The starting design is a 93-residue minibinder that rests a strand, a helix and a loop against its target, a DUF6980 domain-containing protein from Actinomycetes.

Target sequence: MSDQCCESMAFHLTWHCDLHEDPFDCPGALVEFIPKFQEYGLIVHDGGTSVIGIAFCPWCGSRLPDSQRDRWFEELDRRGIEPGGDDVPAEFEDDRWLQA

Starting binder: RRYRLEVNLEAPRPLLPPPDAPAGGEWMNFPGYLLLDVDSEEEARRRARAAFETVRRVFGLPARLDERVRSFEIALVPLDDPPGRPVLRLALQ

A model of the two together, with the target as the first chain:
């Protein structure tokens, strides 16, 4: 069910406000996990989808997994695919690209 | 224009102790980063300030340094030529 480092992390990853479906639109949303990067990040509510990648849980202090963001970009570059383009393979939109 | 926000927080573990927890927990660094690709340095600075407030709120940091926080800084570092020196530093005082 919850495989997170602590109850606080599990709570904040699943928290959503009543007014919005997208946590980036919920001012109270604090953290997100990004499957394609395997990255935990603090949501910066600056009008976009910015997250601050973090190495340790803000609540319990446990070390979090290393982000795969650099590998994601390197793999697309090796394939000659623009990261924001229309031809990004579907498996790169979540963690499936890590299985190849 | 590409930038890296480098976040450094030095504080005891845990950061949100129970109300009656003893003082003097282990000190540790909580590093963080954000990569930015923006049209101007002014926009990068705006996003750096938003990031500073985000970390302060999530970690429950006070408005000023106290015995619970040894340091909290964000540095905005250009990644394009030449990378290295911050163009902005924000810190708790």
């Amino acid at each position: 069910m919850s495989d997170q480092c602590c109850e606080s992390m599990a709570f904040h990853l699943t928290w959503h406000c009543d007014l919005h479906e997208d946590p980036f639109d919920c001012p109270g949303a604090l953290v997100e996990f990004i499957p394609k990067f395997q990255e935990y990040g603090l949501i910066v509510h600056d009008g976009g989808t910015s997250v601050i990648g973090i190495a340790f849980c803000p609540w319990c202090g446990s070390r979090l997994p290393d982000s795969q963001r650099d590998r994601w970009f390197e793999e697309l570059d090796r394939r000659g695919i623009e990261p924001g383009g229309d031809d990004v393979p579907a498996e790169f939109e979540d963690d499936r690209w890590l299985q190849a | 224009r590409r930038y890296r926000l480098e976040v450094n927080l030095e504080a005891p573990r845990p950061l949100l102790p129970p109300p009656d927890a003893p003082a003097g927990g282990e000190w540790m660094n909580f590093p963080g980063y954000l990569l930015l690709d923006v049209d101007s340095e002014e926009e990068a600075r705006r996003r750096a300030r938003a990031a500073f407030e985000t970390v302060r709120r999530v970690f429950g940091l006070p408005a000023r340094l106290d015995e619970r926080v040894r340091s909290f800084e964000i540095a905005l570092v250009p990644l394009d030529d030449p990378p290295g020196r911050p163009v902005l530093r924000l810190a708790l005082q």

The binder's second strand pairs with the target through a backbone hydrogen bond from Y33 to target G53, while its M28, F30 and P31 gather around target F56. Its first helix covers a hydrophobic patch that includes target L42, V44, I52 and P58, and its loop from R13 to L16 lies along target P58 to G61. All structures and outcomes here are computed predictions, untested by experiment.

Binder A51, in the first helix, sits against target I52. Is A51→M harmful or helpful? Very harmful, the prediction says. The variant has no reliable bound arrangement, probably because methionine needs more room than this close approach of the helix allows.

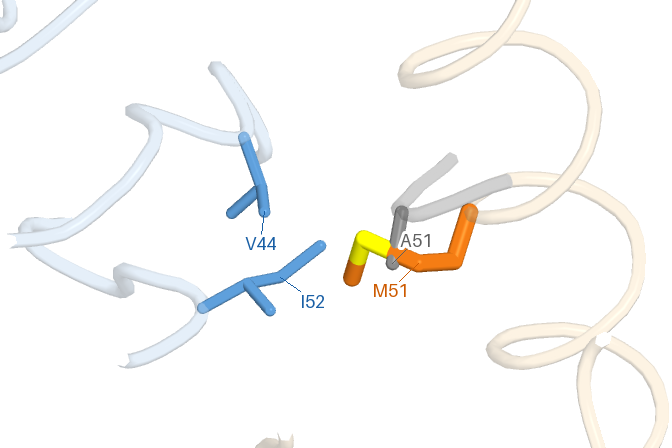
A51→M, with the old side chain in gray, the new one in orange and target V44 and I52 in blue. Each close-up shows one of several predicted models, with close polar atoms joined by dashes; the discussion ignores those that don't recur across predictions.

Further along the helix, binder F59 touches target L42 and P58. Does F59→A cost us anything? Yes, a great deal of predicted binding is lost. The binder can no longer be placed with confidence, and removing the ring likely leaves a hydrophobic gap.

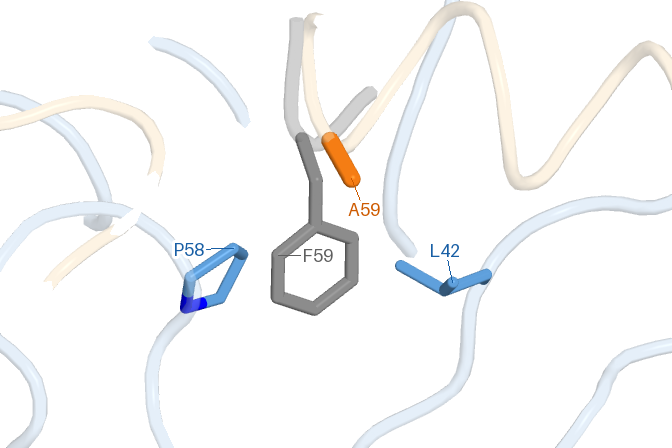
F59→A beside target L42 and P58.

Which direction does binding move with F59→Y, which adds a hydroxyl to that same ring? Nowhere; the prediction stays about flat, and F59 is kept. Tyrosine still touches target L42 and P58, suggesting that the ring is what counts. New contacts from binder L16 to the backbone of target P58, and from binder P31 to target A55, bring no clear benefit.

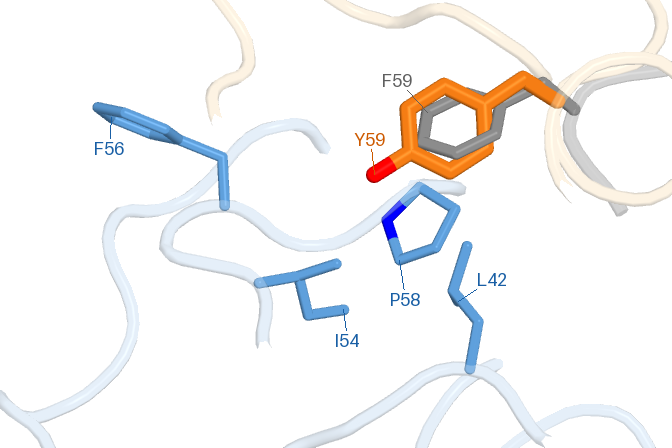
F59→Y among target L42, I54, F56 and P58.

On the second strand, binder F30 leans on target F56. How would you characterise the impact of F30→V? The modelled bound state is destabilised. Valine makes no lasting target contact, presumably being too short to reach the ring. Binder Y33 also loses a hydrogen bond to target E39, though binder L16 gains contact with target P58.

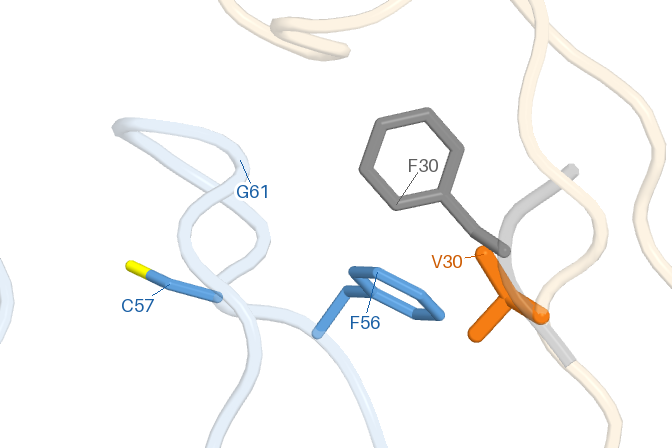
F30→V with target F56, C57 and G61.

Binder L35, on the second strand, grazes target R69, and binder V55, in the helix, grazes target L42 and I52. Up, down or flat: how do L35→I and V55→I together affect predicted binding? Far down. No dependable complex emerges. Altered branching or added bulk may disturb the packing, but neither change can be blamed alone.

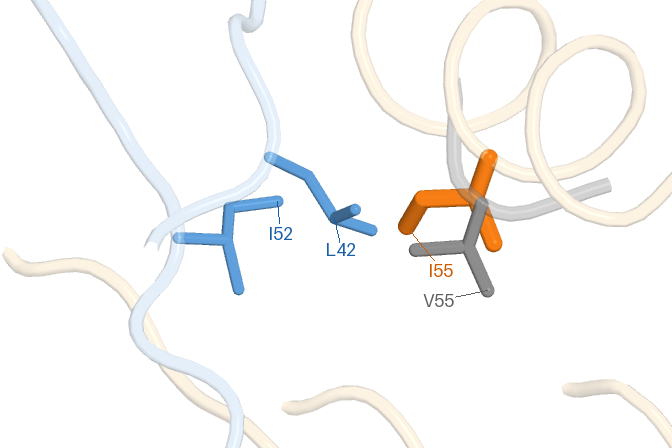
V55→I near target L42 and I52.

Binder L34 reaches from the second strand to target S50 and I52. Is L34→I harmful or helpful? Harmful, according to the model. Isoleucine keeps target I52 but trades S50 for V51, so branching nearer the backbone may fit less well. The decline comes despite new loop contacts with target P58 and W59.

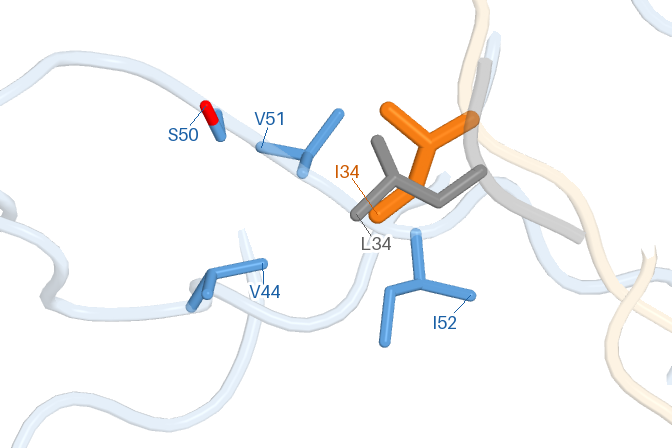
L34→I with target V44, S50, V51 and I52.

In the loop, binder L16 rests on target W59. Does L16→N cost us anything? No, it gains predicted binding, and this becomes the best design so far. Asparagine has no consistent partner on the target, so the contacts do not explain the gain. A polar residue may simply suit this loop position better.

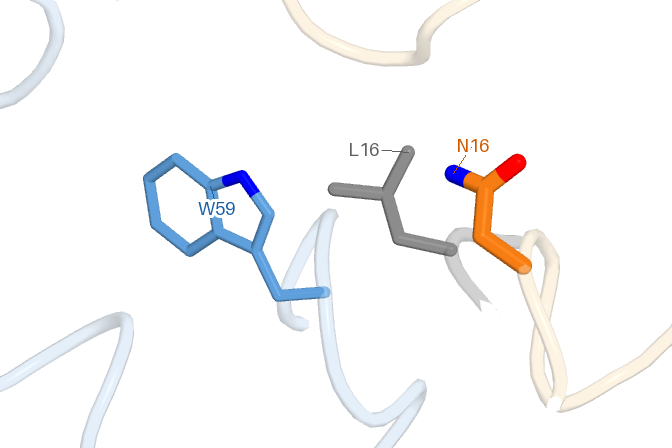
L16→N next to target W59.

With N16 carried forward, which direction does binding move with F59→L, replacing the binder ring that meets target L42 and P58? Steeply downward in the prediction. The binder finds no convincing placement. Since tyrosine is tolerated while alanine and leucine are not, the site seems to need a large, flat aromatic side chain.

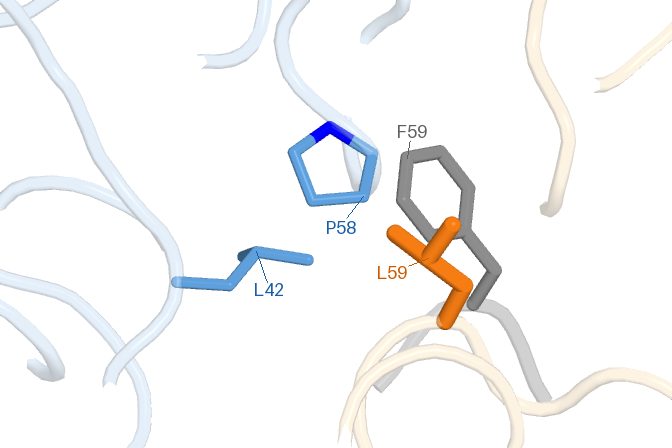
F59→L beside target L42 and P58.

In the helix, binder R47 forms a salt bridge with target D46 and a hydrogen bond to target S50, while binder A51 meets target I52. What do R47→L and A51→N together do to the bound state? It is predicted to be greatly destabilised, with no trustworthy geometry. Leucine cannot make arginine's polar bonds, and asparagine brings a larger, polar group to a hydrophobic contact. Either could be responsible.

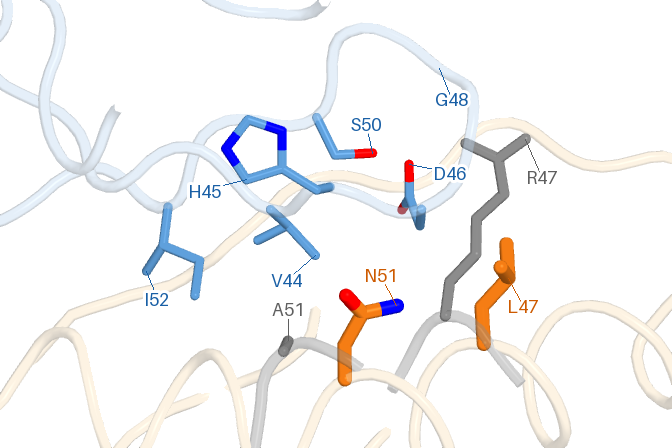
R47→L and A51→N, laid onto the earlier design's pose, with target residues including D46, S50 and I52.

Binder G32, on the second strand, only brushes target I52 and G53. Up, down or flat: how does G32→H affect computed binding? Down. Histidine touches both residues and hydrogen bonds to the backbone of target G53, and some contacts appear elsewhere. However, binder Y33 loses its backbone bond to target G53, and binder P31 and L34 leave target F56 and S50 respectively. The added side chain probably pushes the strand out of position.

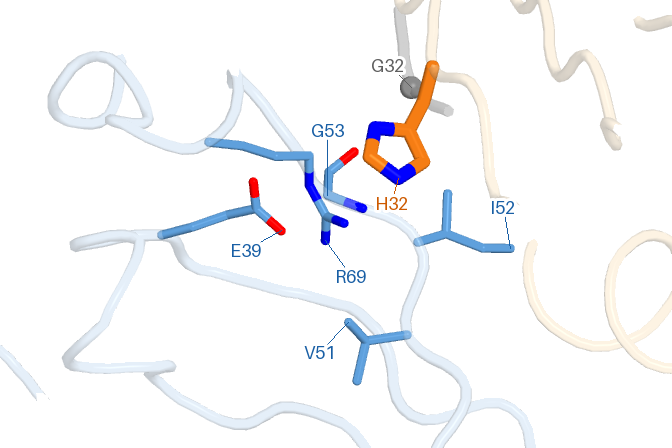
G32→H with target E39, V51, I52, G53 and R69.

Binder Y33 holds target G53 through its backbone. Is Y33→K harmful or helpful? Helpful, the model suggests, and K33 joins N16 in the best design so far. Lysine preserves the backbone bond and adds a salt bridge to target D70. A positive charge near that acidic residue is a plausible source of the gain.

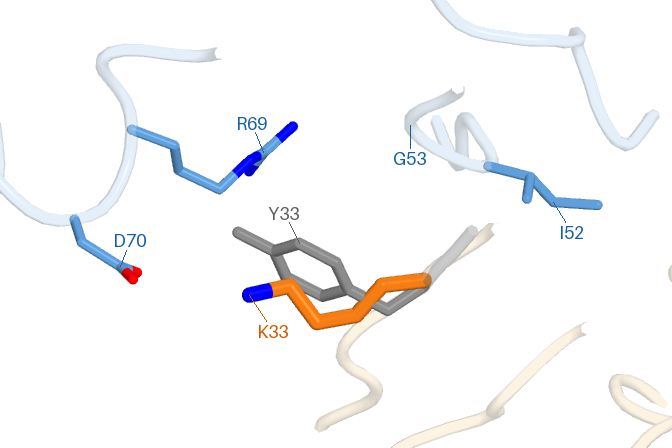
Y33→K with target I52, G53, R69 and D70.

Binder P12, on the first strand, has no regular contact with the target. Does P12→R cost us anything? No cost; predicted binding holds about level, and the change is not adopted in this round. Arginine also stays clear of the target. Neighbouring binder R13 regains a hydrogen bond to the backbone of target C60, present in the starting design, with no evident benefit.

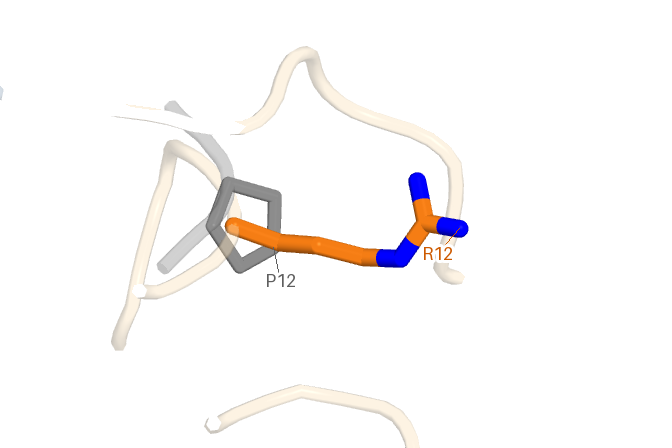
P12→R, with no target residue close enough to draw.

Binder L15, in the loop, now lacks a steady target contact, while binder F30 lies on target F56. Which direction does binding move with L15→Y and F30→R? Sharply downward, as modelled. Tyrosine finds no partner, arginine sits near the like charge of target R63, and target F56 loses contact with binder positions 30 and 31. Lost packing and repulsion are likely causes, though this round does not separate the changes.

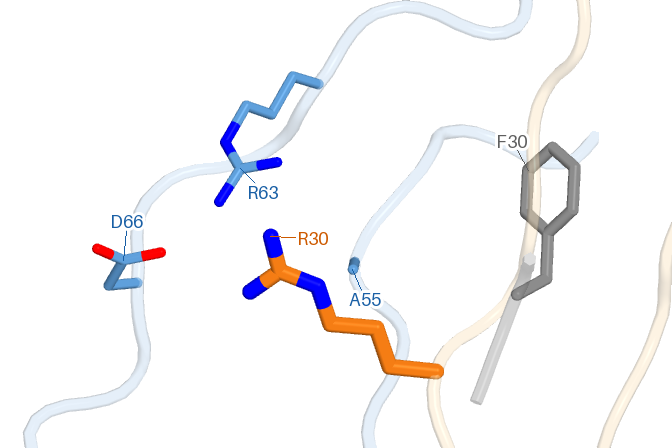
F30→R, with the old binder laid onto the new pose, near target A55, R63 and D66.

How would you characterise the impact of L34→F, where the binder's leucine meets target S50 and I52? The computed bound state is severely destabilised, leaving the binder's position uncertain. Taken with the isoleucine result, this suggests a space that suits leucine's shape and cannot take a rigid ring.

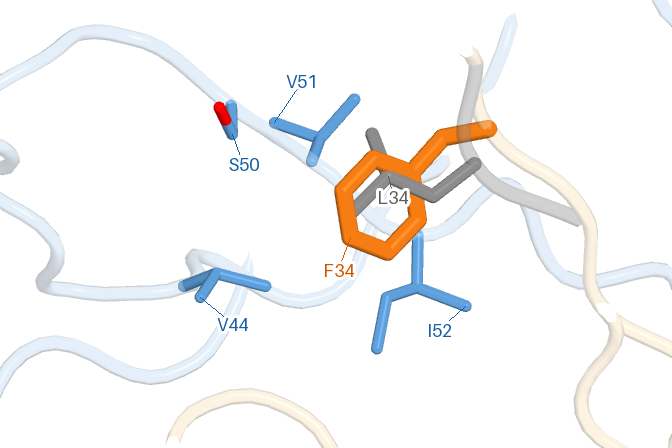
L34→F with target V44, S50, V51 and I52.

Binder R13 touches target G61 from the loop, and binder N29 skims target F56 from the second strand. Up, down or flat: how do R13→L and N29→L affect expected binding? Down, by a wide margin. Binder L13 spreads over target P58, W59 and G61, while binder L29 stays marginal. Meanwhile binder R46 loses its hydrogen bond to target D46, and binder R47 no longer packs there. The binder may have shifted at the helix's expense, through either change or both.

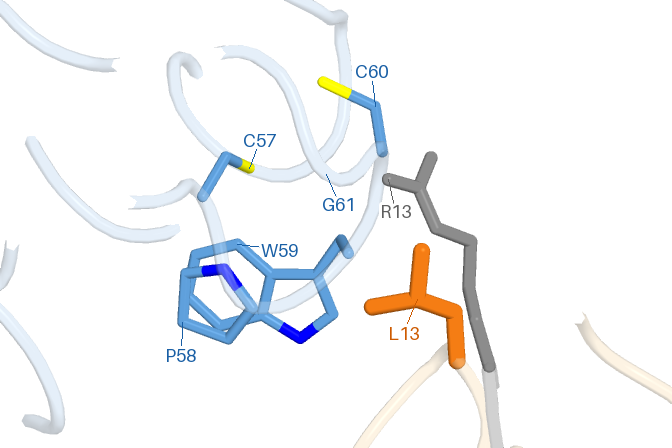
R13→L, with the old binder laid onto the new pose, along target C57 to G61.

On the second strand, binder P31 nestles against target A55 and F56. Is P31→E harmful or helpful? Strongly harmful in the prediction. Glutamate only brushes target G53, I54 and A55. Binder F30 gains contact with target I54, but binder R46 loses its bond to the backbone of target D46. A flexible, charged side chain seems a poor substitute for proline's compact ring.

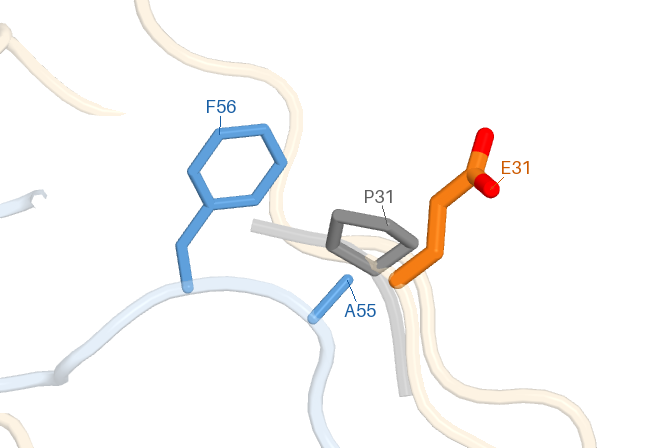
P31→E beside target A55 and F56.

Does P31→T, a small, uncharged replacement at the same contact with target A55 and F56, cost us anything? Yes, predicted binding falls heavily, and no credible complex is found. Charge alone therefore cannot explain both results. Proline probably matters for its nonpolar shape, its restraint on the backbone, or both.

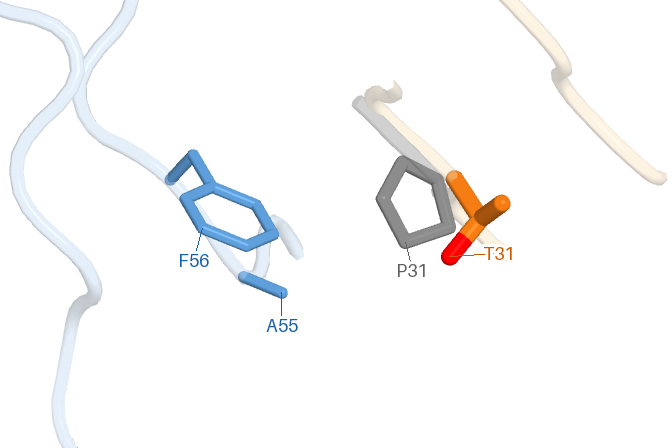
P31→T beside target A55 and F56.

Binder A11 and P12, on the first strand, both lack lasting target contacts. Which direction does binding move with A11→M and P12→R together? Upward in the prediction, and both are kept. Neither new side chain settles on the target, but binder R13 bonds to the backbone of target C60, and binder L15 meets target P58 and W59. The effect looks indirect, perhaps through repositioning of the loop. P12→R alone is about neutral, which points to M11, at least when R12 is present.

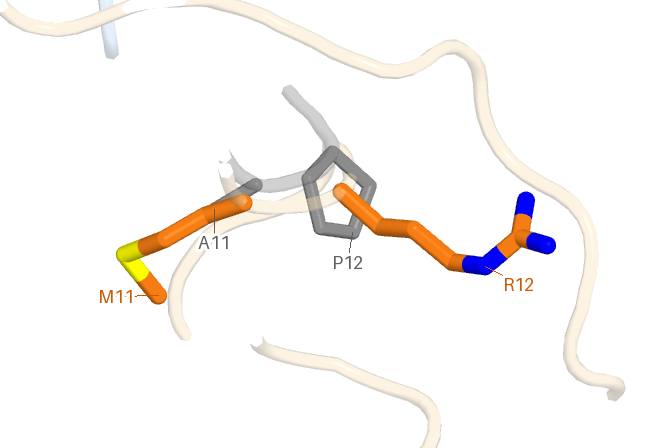
A11→M and P12→R, with no target residue close enough to draw.

The best design overall carries A11→M, P12→R, L16→N and Y33→K. It is predicted to bind far better than the start, with a confidently modelled interface.

Final binder: RRYRLEVNLEMRRPLNPPPDAPAGGEWMNFPGKLLLDVDSEEEARRRARAAFETVRRVFGLPARLDERVRSFEIALVPLDDPPGRPVLRLALQ

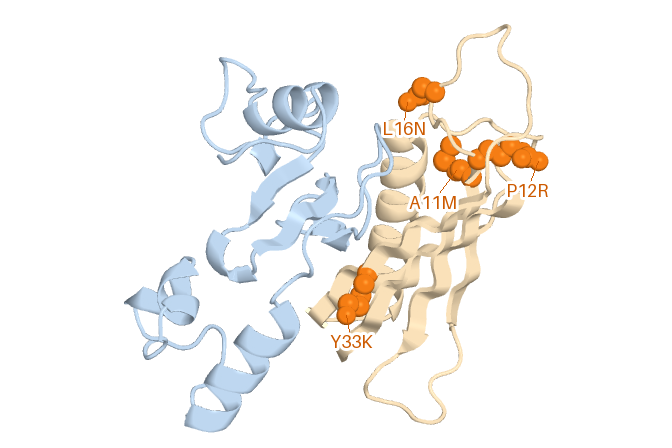
The whole final complex, with the target in pale blue, the binder in pale orange and side chains that differ from the start as orange spheres.

Against this target, the predictions favour a helix fitted closely to the hydrophobic patch. That means a small residue at binder 51 against target I52, and an aromatic ring, phenylalanine or tyrosine, at binder 59 by target P58. Binder T54 and V58 complete this face, and binder R46 and R47 make polar bonds around target D46, though none of these four is tested alone.

On the binder's second strand, the predictions favour F30 and P31 against target F56, glycine at 32, and leucine at 34 against target S50 and I52. Binder position 33 supplies the backbone bond to target G53 and does better as lysine, although its salt bridge to target D70 does not persist in the final model. In the binder's loop, R13 and L15 make the contacts, and asparagine is preferred to leucine at 16.

The predictions argue against adding bulk at binder 32, 34 or 51, removing the aromatic ring at 30 or 59, and replacing P31. Even leucine to isoleucine at 34 carries a cost. The modelled gains come from around the edges of the interface, with its hydrophobic centre left intact.